Scientist: The target is a DUF4192 family protein from Corynebacterium, possibly a single domain of it: MATTIISNRENYLDRIARREFAPSKSNQIALSVLAESVEHPLIRDLYFDRTPNEYEQRAWINVADLAESNYATANAWCLAAFHSTNEQDITYCTHKALEADPTHKLAGQFLDAINLGLADRFQQAAAKGGHKAREIHESKTELLTIER

The starting minibinder is: MLDEESIKKDLELAKKRLEKAKKAKNFREMRKAALTFVRASLPVAKQASPELRAEFDELFIDGNSELFLQVSRDDEEDFRTGKGGARRRR

The two are predicted to dock like this:
């Protein structure tokens, strides 16, 4: 189930990255579905297993506006920070995450890196973390399918 | 100007701190270890050879990727025990 849900969300993100995603009612539905998915930290992590992309950054900013909880709002802003292509945008998105949720641990990690002048290295760390999260997720899915 | 032996010693200490942080499995401990690593190593790494700077970057990226995963496990635990409930409501 989680693997199938992620595949559908990643198809949306792939279309956004290729600029195939035009404004429409279906776009708002897709953004709302992404907003619900980032309520879950282990699912959120899978979205970092991607290459930073400015169109995905803007999508995550829109998701932050649709998210229903402070935690999900902050997660969306962290994904926007991850997809930012300059330190000014990374800093802005990170501060927006902390405005939504001052206790947000990932946003705090981003802020620490920003304060050390290592924001771009932390983007790389987050991508690596996302990839590790996917490997763990796929391992758990395999175990569940062989429980017999 | 740079003492290469001192730089190498600082990087070895940083490796030890990173390995300790990976074993801690606790956000607060991992964050402390990561910050301690950067504070001890970053000033020296900025002035080091490209090879030593690359080693610093690799250690930073690897350590923070592990902290990234621990953050998520801690968040999941907080929600499971009810601690995160207030953060989920608007």
């Amino acid at each position: 189930m989680a693997t199938t849900i992620i595949s559908n969300r990643e198809n949306y993100l792939d279309r956004i990255a290729r600029r195939e995603f035009a404004p429409s009612k279906s776009n708002q539905i897709a953004l709302s579905v992404l907003a619900e998915s980032v309520e879950h930290p282990l699912i959120r992590d899978l979205y970092f297993d991607r290459t930073p992309n400015e169109y995905e950054q803007r999508a995550w900013i829109n998701v932050a506006d649709l998210a229903e909880s402070n935690y999900a709002t902050a997660n969306a802003w962290c994904l926007a920070a991850f997809h930012s292509t300059n330190e000014q945008d990374i800093t802005y998105c990170t501060h927006k995450a902390l405005e939504a949720d001052p206790t947000h641990k990932l946003a705090g990690q981003f802020l620490d890196a920003i304060n050390l002048g290592l924001a771009d290295r932390f983007q790389q760390a987050a991508a690596k973390g996302g990839h590790k999260a996917r490997e763990i997720h796929e391992s758990k899915t395999e175990l569940l399918t062989i429980e017999r | 100007m740079l003492d290469e032996e001192s730089i190498k010693k600082d990087l070895e200490l940083a490796k030890k701190r990173l390995e300790k942080a990976k074993k801690a499995k606790n956000f607060r401990e991992m964050r402390k270890a990561a910050l301690t690593f950067v504070r001890a190593s970053l000033p020296v790494a900025k002035q080091a050879s490209p090879e030593l700077r690359a080693e610093f970057d690799e250690l930073f990226i690897d350590g923070n990727s592990e902290l990234f995963l621990q953050v998520s496990r801690d968040d999941e635990e907080d929600f499971r025990t009810g601690k995160g409930g207030a953060r989920r409501r608007r």

All structures and binding changes here come from computer predictions, not from laboratory measurements.

What happens with F to R at position 79? The binder's F79 rests against the target's P41 and Y71.

Colleague: The prediction is essentially unchanged. R79 leaves both partners to lie against the target's H40 and hydrogen bond with it, perhaps an even trade. The starting design remains the current lead.

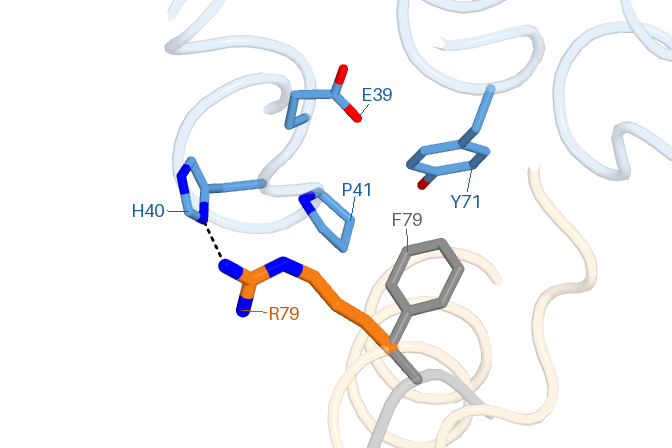
F to R at position 79 near target E39, H40, P41 and Y71, with the old side chain gray, the new one orange and target residues blue. These views use one predicted model apiece and draw its polar contacts as dashes; the text follows the consensus of the predictions, so the two can differ.

Scientist: And F to L at position 79, replacing that same ring between target P41 and Y71?

Colleague: This mutant ties with the current lead in silico. Leucine keeps P41 but no longer reaches Y71, so an aromatic ring seems optional here.

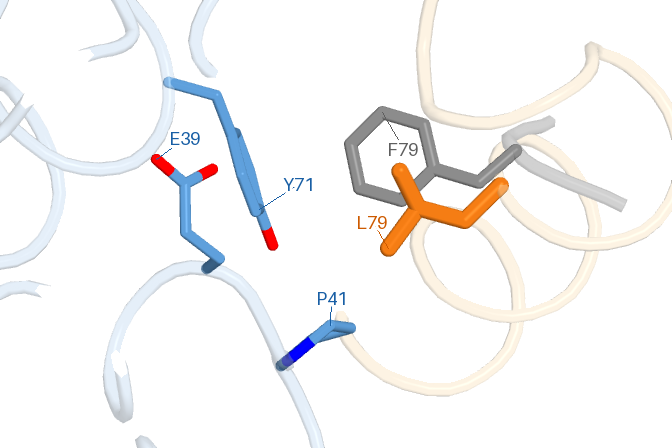
F to L at position 79, with target E39, P41 and Y71.

Scientist: Take D to Y at position 75 with R to L at position 90. D75 touches target P41, hydrogen bonds to Y71 and forms a salt bridge with K105. R90 hydrogen bonds to the target's A67 backbone.

Colleague: The modelled interface deteriorates sharply. Neither new residue holds a lasting contact, and the binder's D78 also loses its salt bridge to target K105. A bulky ring may fit poorly where a small carboxylate sat, but the two replacements cannot be judged separately.

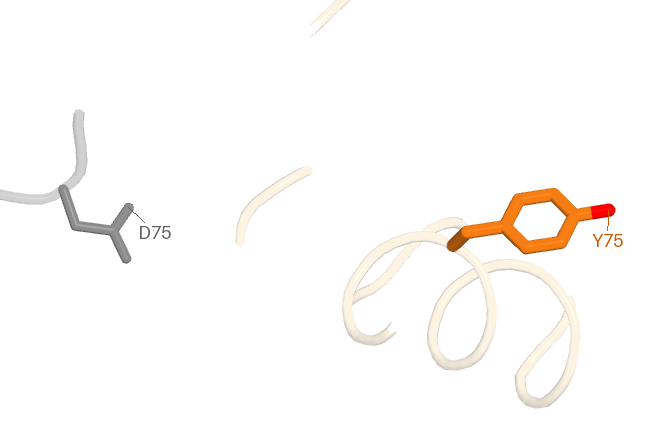
D to Y at position 75, with the old binder overlaid on the new pose and no target residue near enough to draw.

Scientist: How about F to W at position 79 and R to G at position 88? F79 meets target P41 and Y71, while R88 only grazes target E68 and S69.

Colleague: The pair makes no real difference in the prediction. W79 lies against the target's H40 and P41, and G88 just brushes S69. The larger ring apparently swaps one surface for another, and the arginine had little contact to lose.

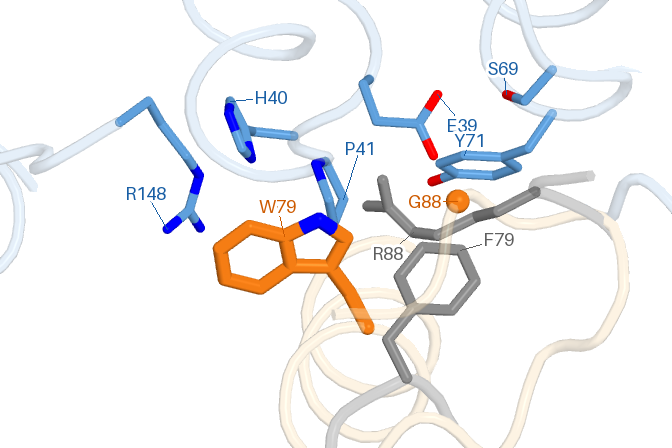
F to W at position 79 and R to G at position 88, with target H40, P41, S69 and Y71.

Scientist: What about V to N at position 38 and F to M at position 60? V38 touches target L116, and F60 sits against L118, R121 and F122.

Colleague: The modelled interface holds level. N38 shifts to target L118, while M60 keeps L118 and R121 but loses F122. The binder's R39 picks up target L116, and its F56 leaves L118. This largely hydrophobic patch seems able to repack.

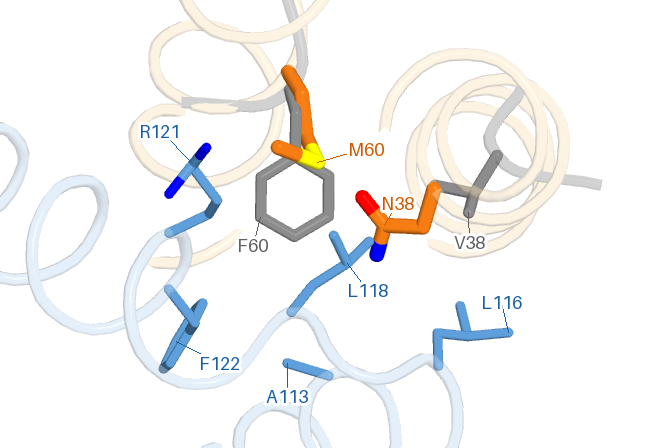
V to N at position 38 and F to M at position 60, with target L116, L118, R121 and F122.

Scientist: Next is E to W at position 76. The glutamate lies against the target's P41 and L42.

Colleague: It comes out even in the prediction. W76 keeps both and adds target H40, so there is room for a large ring, but no evident reward for it.

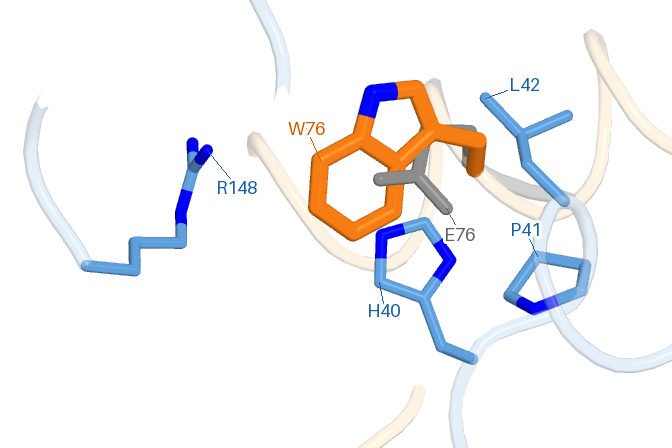
E to W at position 76, with target H40, P41 and L42.

Scientist: And R to Y at position 87? R87 has a backbone hydrogen bond with target N70, touches Y71, forms a salt bridge with D101 and sits near the like charge of K105.

Colleague: In silico, the mutant performs much like the current lead. Y87 has no persistent target contact, which suggests that the arginine's interactions near the binder's end contribute little on balance.

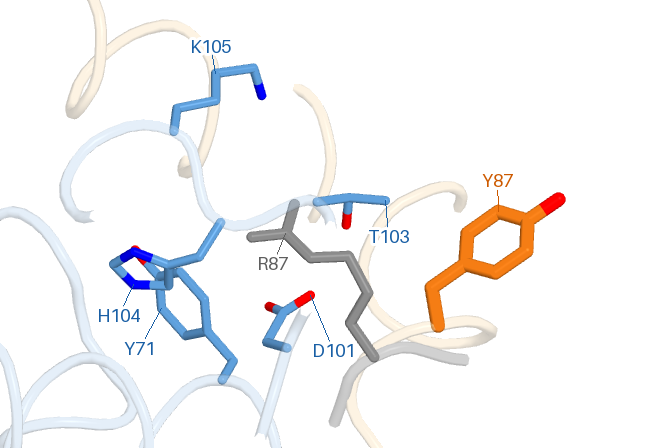
R to Y at position 87, with target Y71, D101 and K105.

Scientist: Consider N to Q at position 64 with F to W at position 79. N64 touches target F122 and has a backbone hydrogen bond to Q109. F79 rests on target P41 and Y71.

Colleague: This mutant outperforms the starting design in silico and becomes the current lead, carrying both replacements forward. Q64 keeps the old contacts and adds a hydrogen bond to target Q109, while W79 meets H40 and P41. The longer amide may reach its partner better. W79 brought no gain alongside G88, which points toward Q64, but no mutant isolates it.

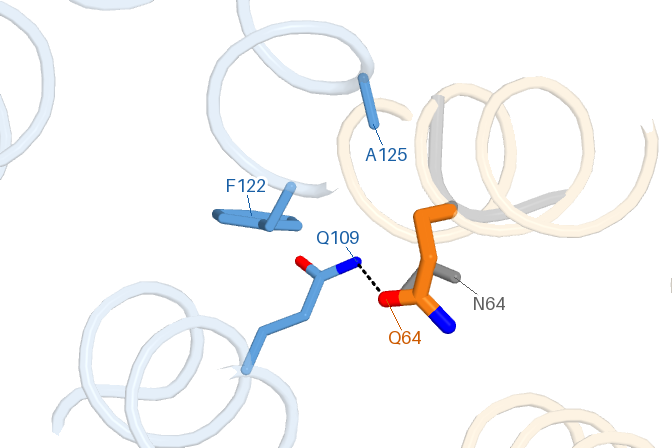
N to Q at position 64, with target Q109, F122 and A125.

Scientist: From there, what about E to Y at position 66 and A to R at position 86? E66 forms a salt bridge with target K132, and A86 touches target Y71.

Colleague: The pair comes out behind in the prediction. Y66 merely leans on K132, and R86 skims target N70 and Y71. The binder's D62 and S65 also lose their bonds to K132, and Q64 its backbone bond to Q109. Disrupting the polar network around that lysine is a plausible cause, though R86 may share the blame.

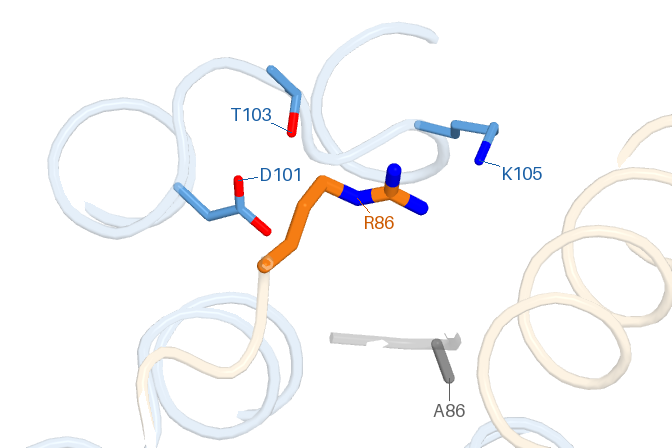
A to R at position 86, with the old binder overlaid on the new pose, near target D101, T103 and K105.

Scientist: What of R to M at position 89? R89 has no stable contact with the target.

Colleague: The modelled interface neither improves nor deteriorates. M89 finds no partner either, so this position probably lies outside the interface.

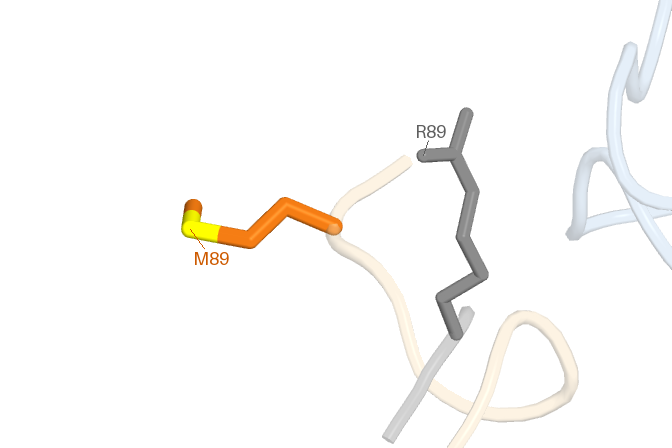
R to M at position 89, with the old binder overlaid on the new pose and no target residue within drawing range.

Scientist: Now take L to I at position 67 and E to Y at position 76. L67 rests on target Q109, and E76 on target P41 and L42.

Colleague: The prediction puts this mutant level with the current lead. I67 still meets Q109, and Y76 lies against target H40 and L42. Isoleucine preserves the hydrophobic character, and a ring at 76 again seems merely tolerated.

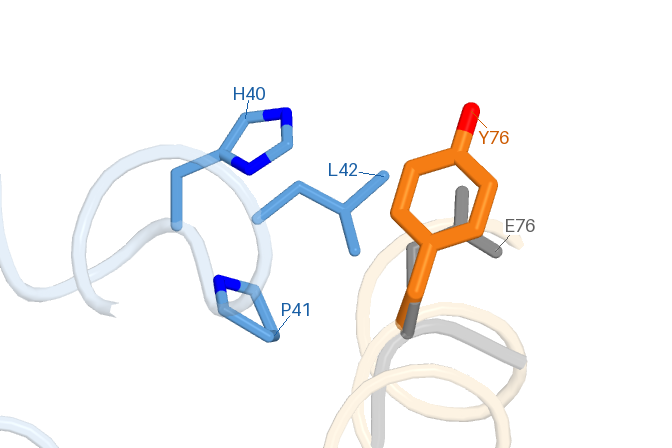
E to Y at position 76, with target H40, P41 and L42.

Scientist: And E to P at position 76, in place of the glutamate beside target P41 and L42?

Colleague: There is little change in silico, although proline tends to disrupt helices. P76 makes no lasting target contact, and the binder's W79 slips off target P41. As with the rings, the result suggests little depends on this side chain.

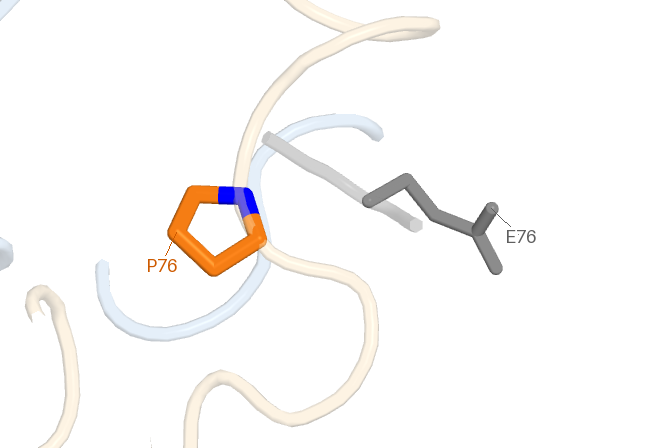
E to P at position 76, with the old binder overlaid on the new pose and no target residue close enough to show.

Scientist: What does L to K at position 67 do? The leucine sits against target Q109.

Colleague: It underperforms the current lead in silico. K67 still touches Q109, so the contacts alone don't explain the drop. Since isoleucine is tolerated in the paired mutant, the site may prefer a nonpolar side chain to a charge that gains no salt bridge.

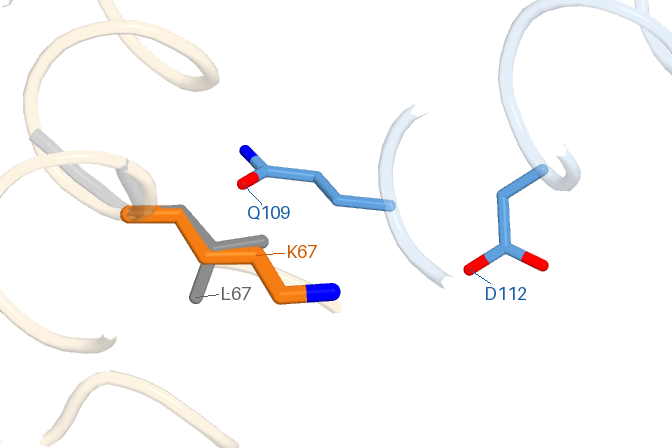
L to K at position 67, with target Q109 and D112.

Scientist: How about V to A at position 38? The valine touches target L116.

Colleague: The modelled interface improves, and this mutant becomes the current lead, with A38 joining Q64 and W79. Alanine still touches L116, while the binder's D75 and D78 lose their salt bridges to target K105, so the contacts offer no clear explanation. Alanine suits a helix better than valine, and its smaller size may let the surfaces settle together.

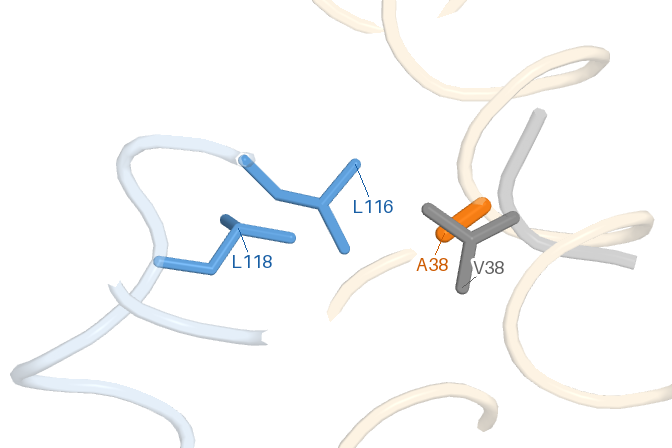
V to A at position 38, with target L116 and L118.

Scientist: What about L to I at position 67 on its own, where the leucine meets target Q109?

Colleague: The two come out even in the prediction. I67 keeps that contact. Set beside the lysine result, this suggests that nonpolar character matters more here than exact branching.

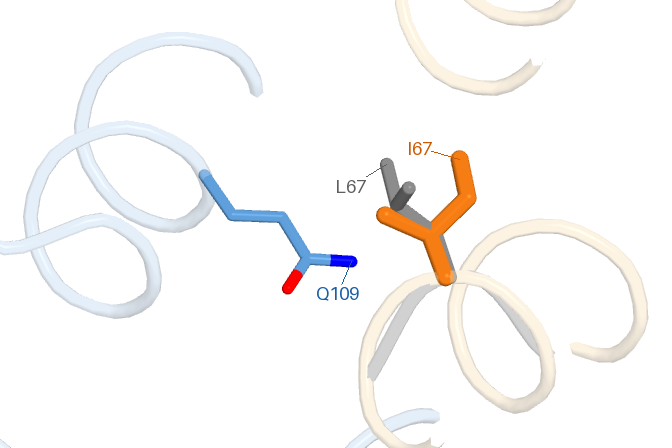
L to I at position 67, with target Q109.

Scientist: Next is R to S at position 88. In the current lead, R88 touches target Y71, and its backbone hydrogen bonds to that of N70.

Colleague: The modelled interface stays about the same. S88 loses Y71 but keeps the backbone bond, which needs no particular side chain.

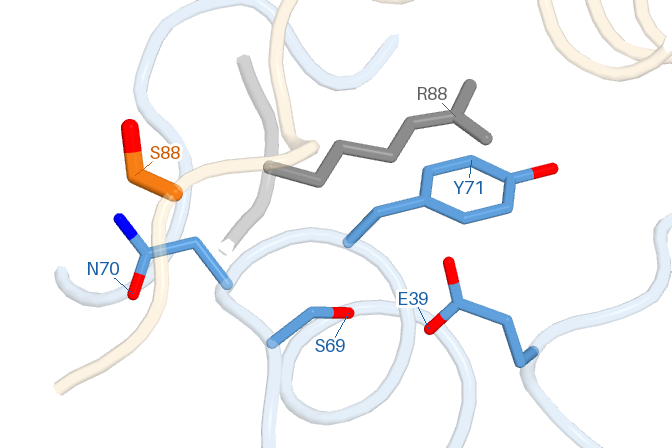
R to S at position 88, with target S69, N70 and Y71.

Scientist: And I to G at position 61? I61 lies across the target's R121, Q124 and A125.

Colleague: The mutant keeps pace in silico. G61 only grazes A125, and the binder's D62 loses its salt bridge to target K128. The neighboring helix residues presumably hold the pose without them.

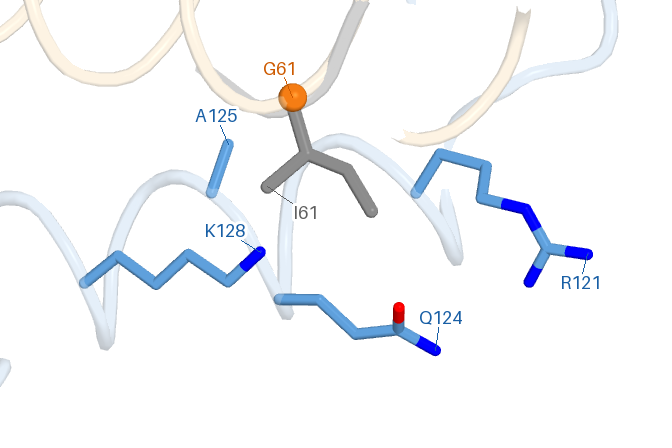
I to G at position 61, with target R121, Q124, A125 and K128.

Scientist: What about R to E at position 88, reversing the charge on the residue that touches target Y71 and bonds to the N70 backbone?

Colleague: It lands neither ahead nor behind in the prediction. E88 keeps the backbone bond, and the binder's R90 gains one with target E68. With serine also accepted, charge appears unimportant here.

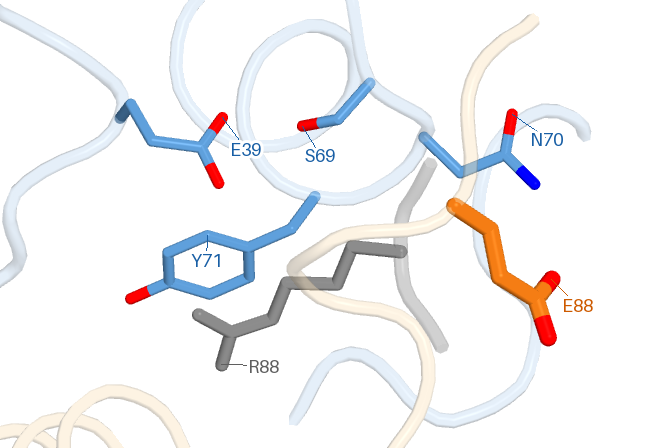
R to E at position 88, with target E39, S69, N70 and Y71.

Scientist: Consider S to T at position 65 and S to G at position 72. S65 touches target A125 and K128 and hydrogen bonds to K132. S72 hydrogen bonds to target R44 and D45.

Colleague: The modelled interface is no better or worse. T65 hydrogen bonds to the A125 backbone and lies against K128 and K132, while G72 loses serine's bonds. Either those bonds matter little or threonine compensates.

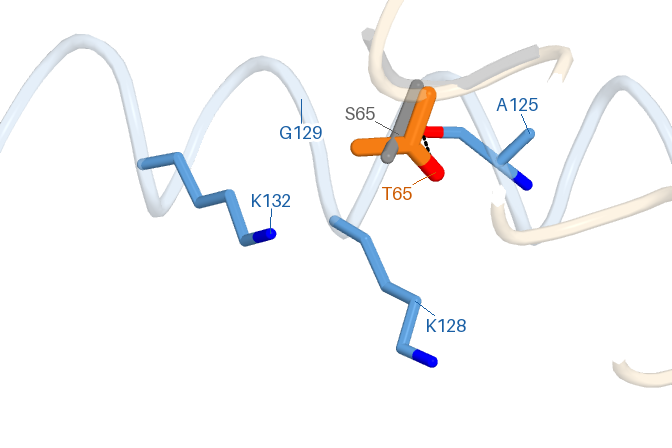
S to T at position 65, with target A125, K128, G129 and K132.

Scientist: Which design is best overall?

Colleague: The one with V to A at position 38, N to Q at position 64 and F to W at position 79. It outperforms the start in silico, with a confidently predicted interface: MLDEESIKKDLELAKKRLEKAKKAKNFREMRKAALTFARASLPVAKQASPELRAEFDELFIDGQSELFLQVSRDDEEDWRTGKGGARRRR

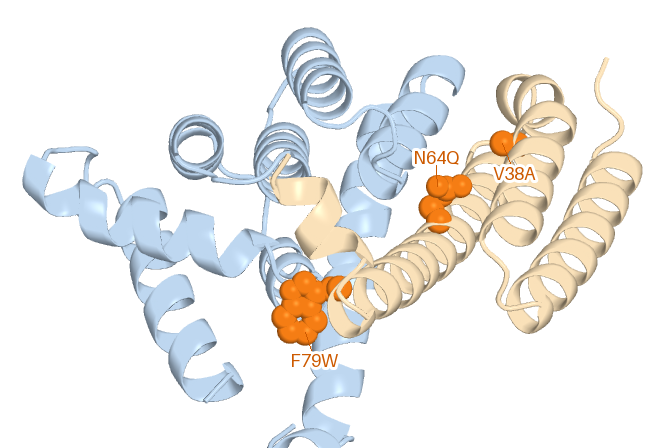
The final complex, with the target pale blue, the binder pale orange and side chains that differ from the start as orange spheres.

Scientist: So what does this target want from a binder?

Colleague: In the models, the binder's third helix carries most of the interface. F68 nestles among target D45, F48, L106, A126 and G129, flanked by the binder's L69 and V71. Binder F56 and F60 cover target L118, and acidic D57, D62 and E66 pair with target R121, K128 and K132. Most of these are never replaced, so their importance is inferred from the structure.

The predictions favor small alanine at binder position 38 beside target L116, leucine or isoleucine at 67 and, less certainly, glutamine at 64 to hydrogen bond with target Q109. Binder positions 61, 76, 79 and 87 to 89 tolerate the replacements tried.

They disfavor lysine at 67. They also argue for keeping the acids at 66 and especially 75 rather than tyrosine, though both warnings come from mutants with a second replacement.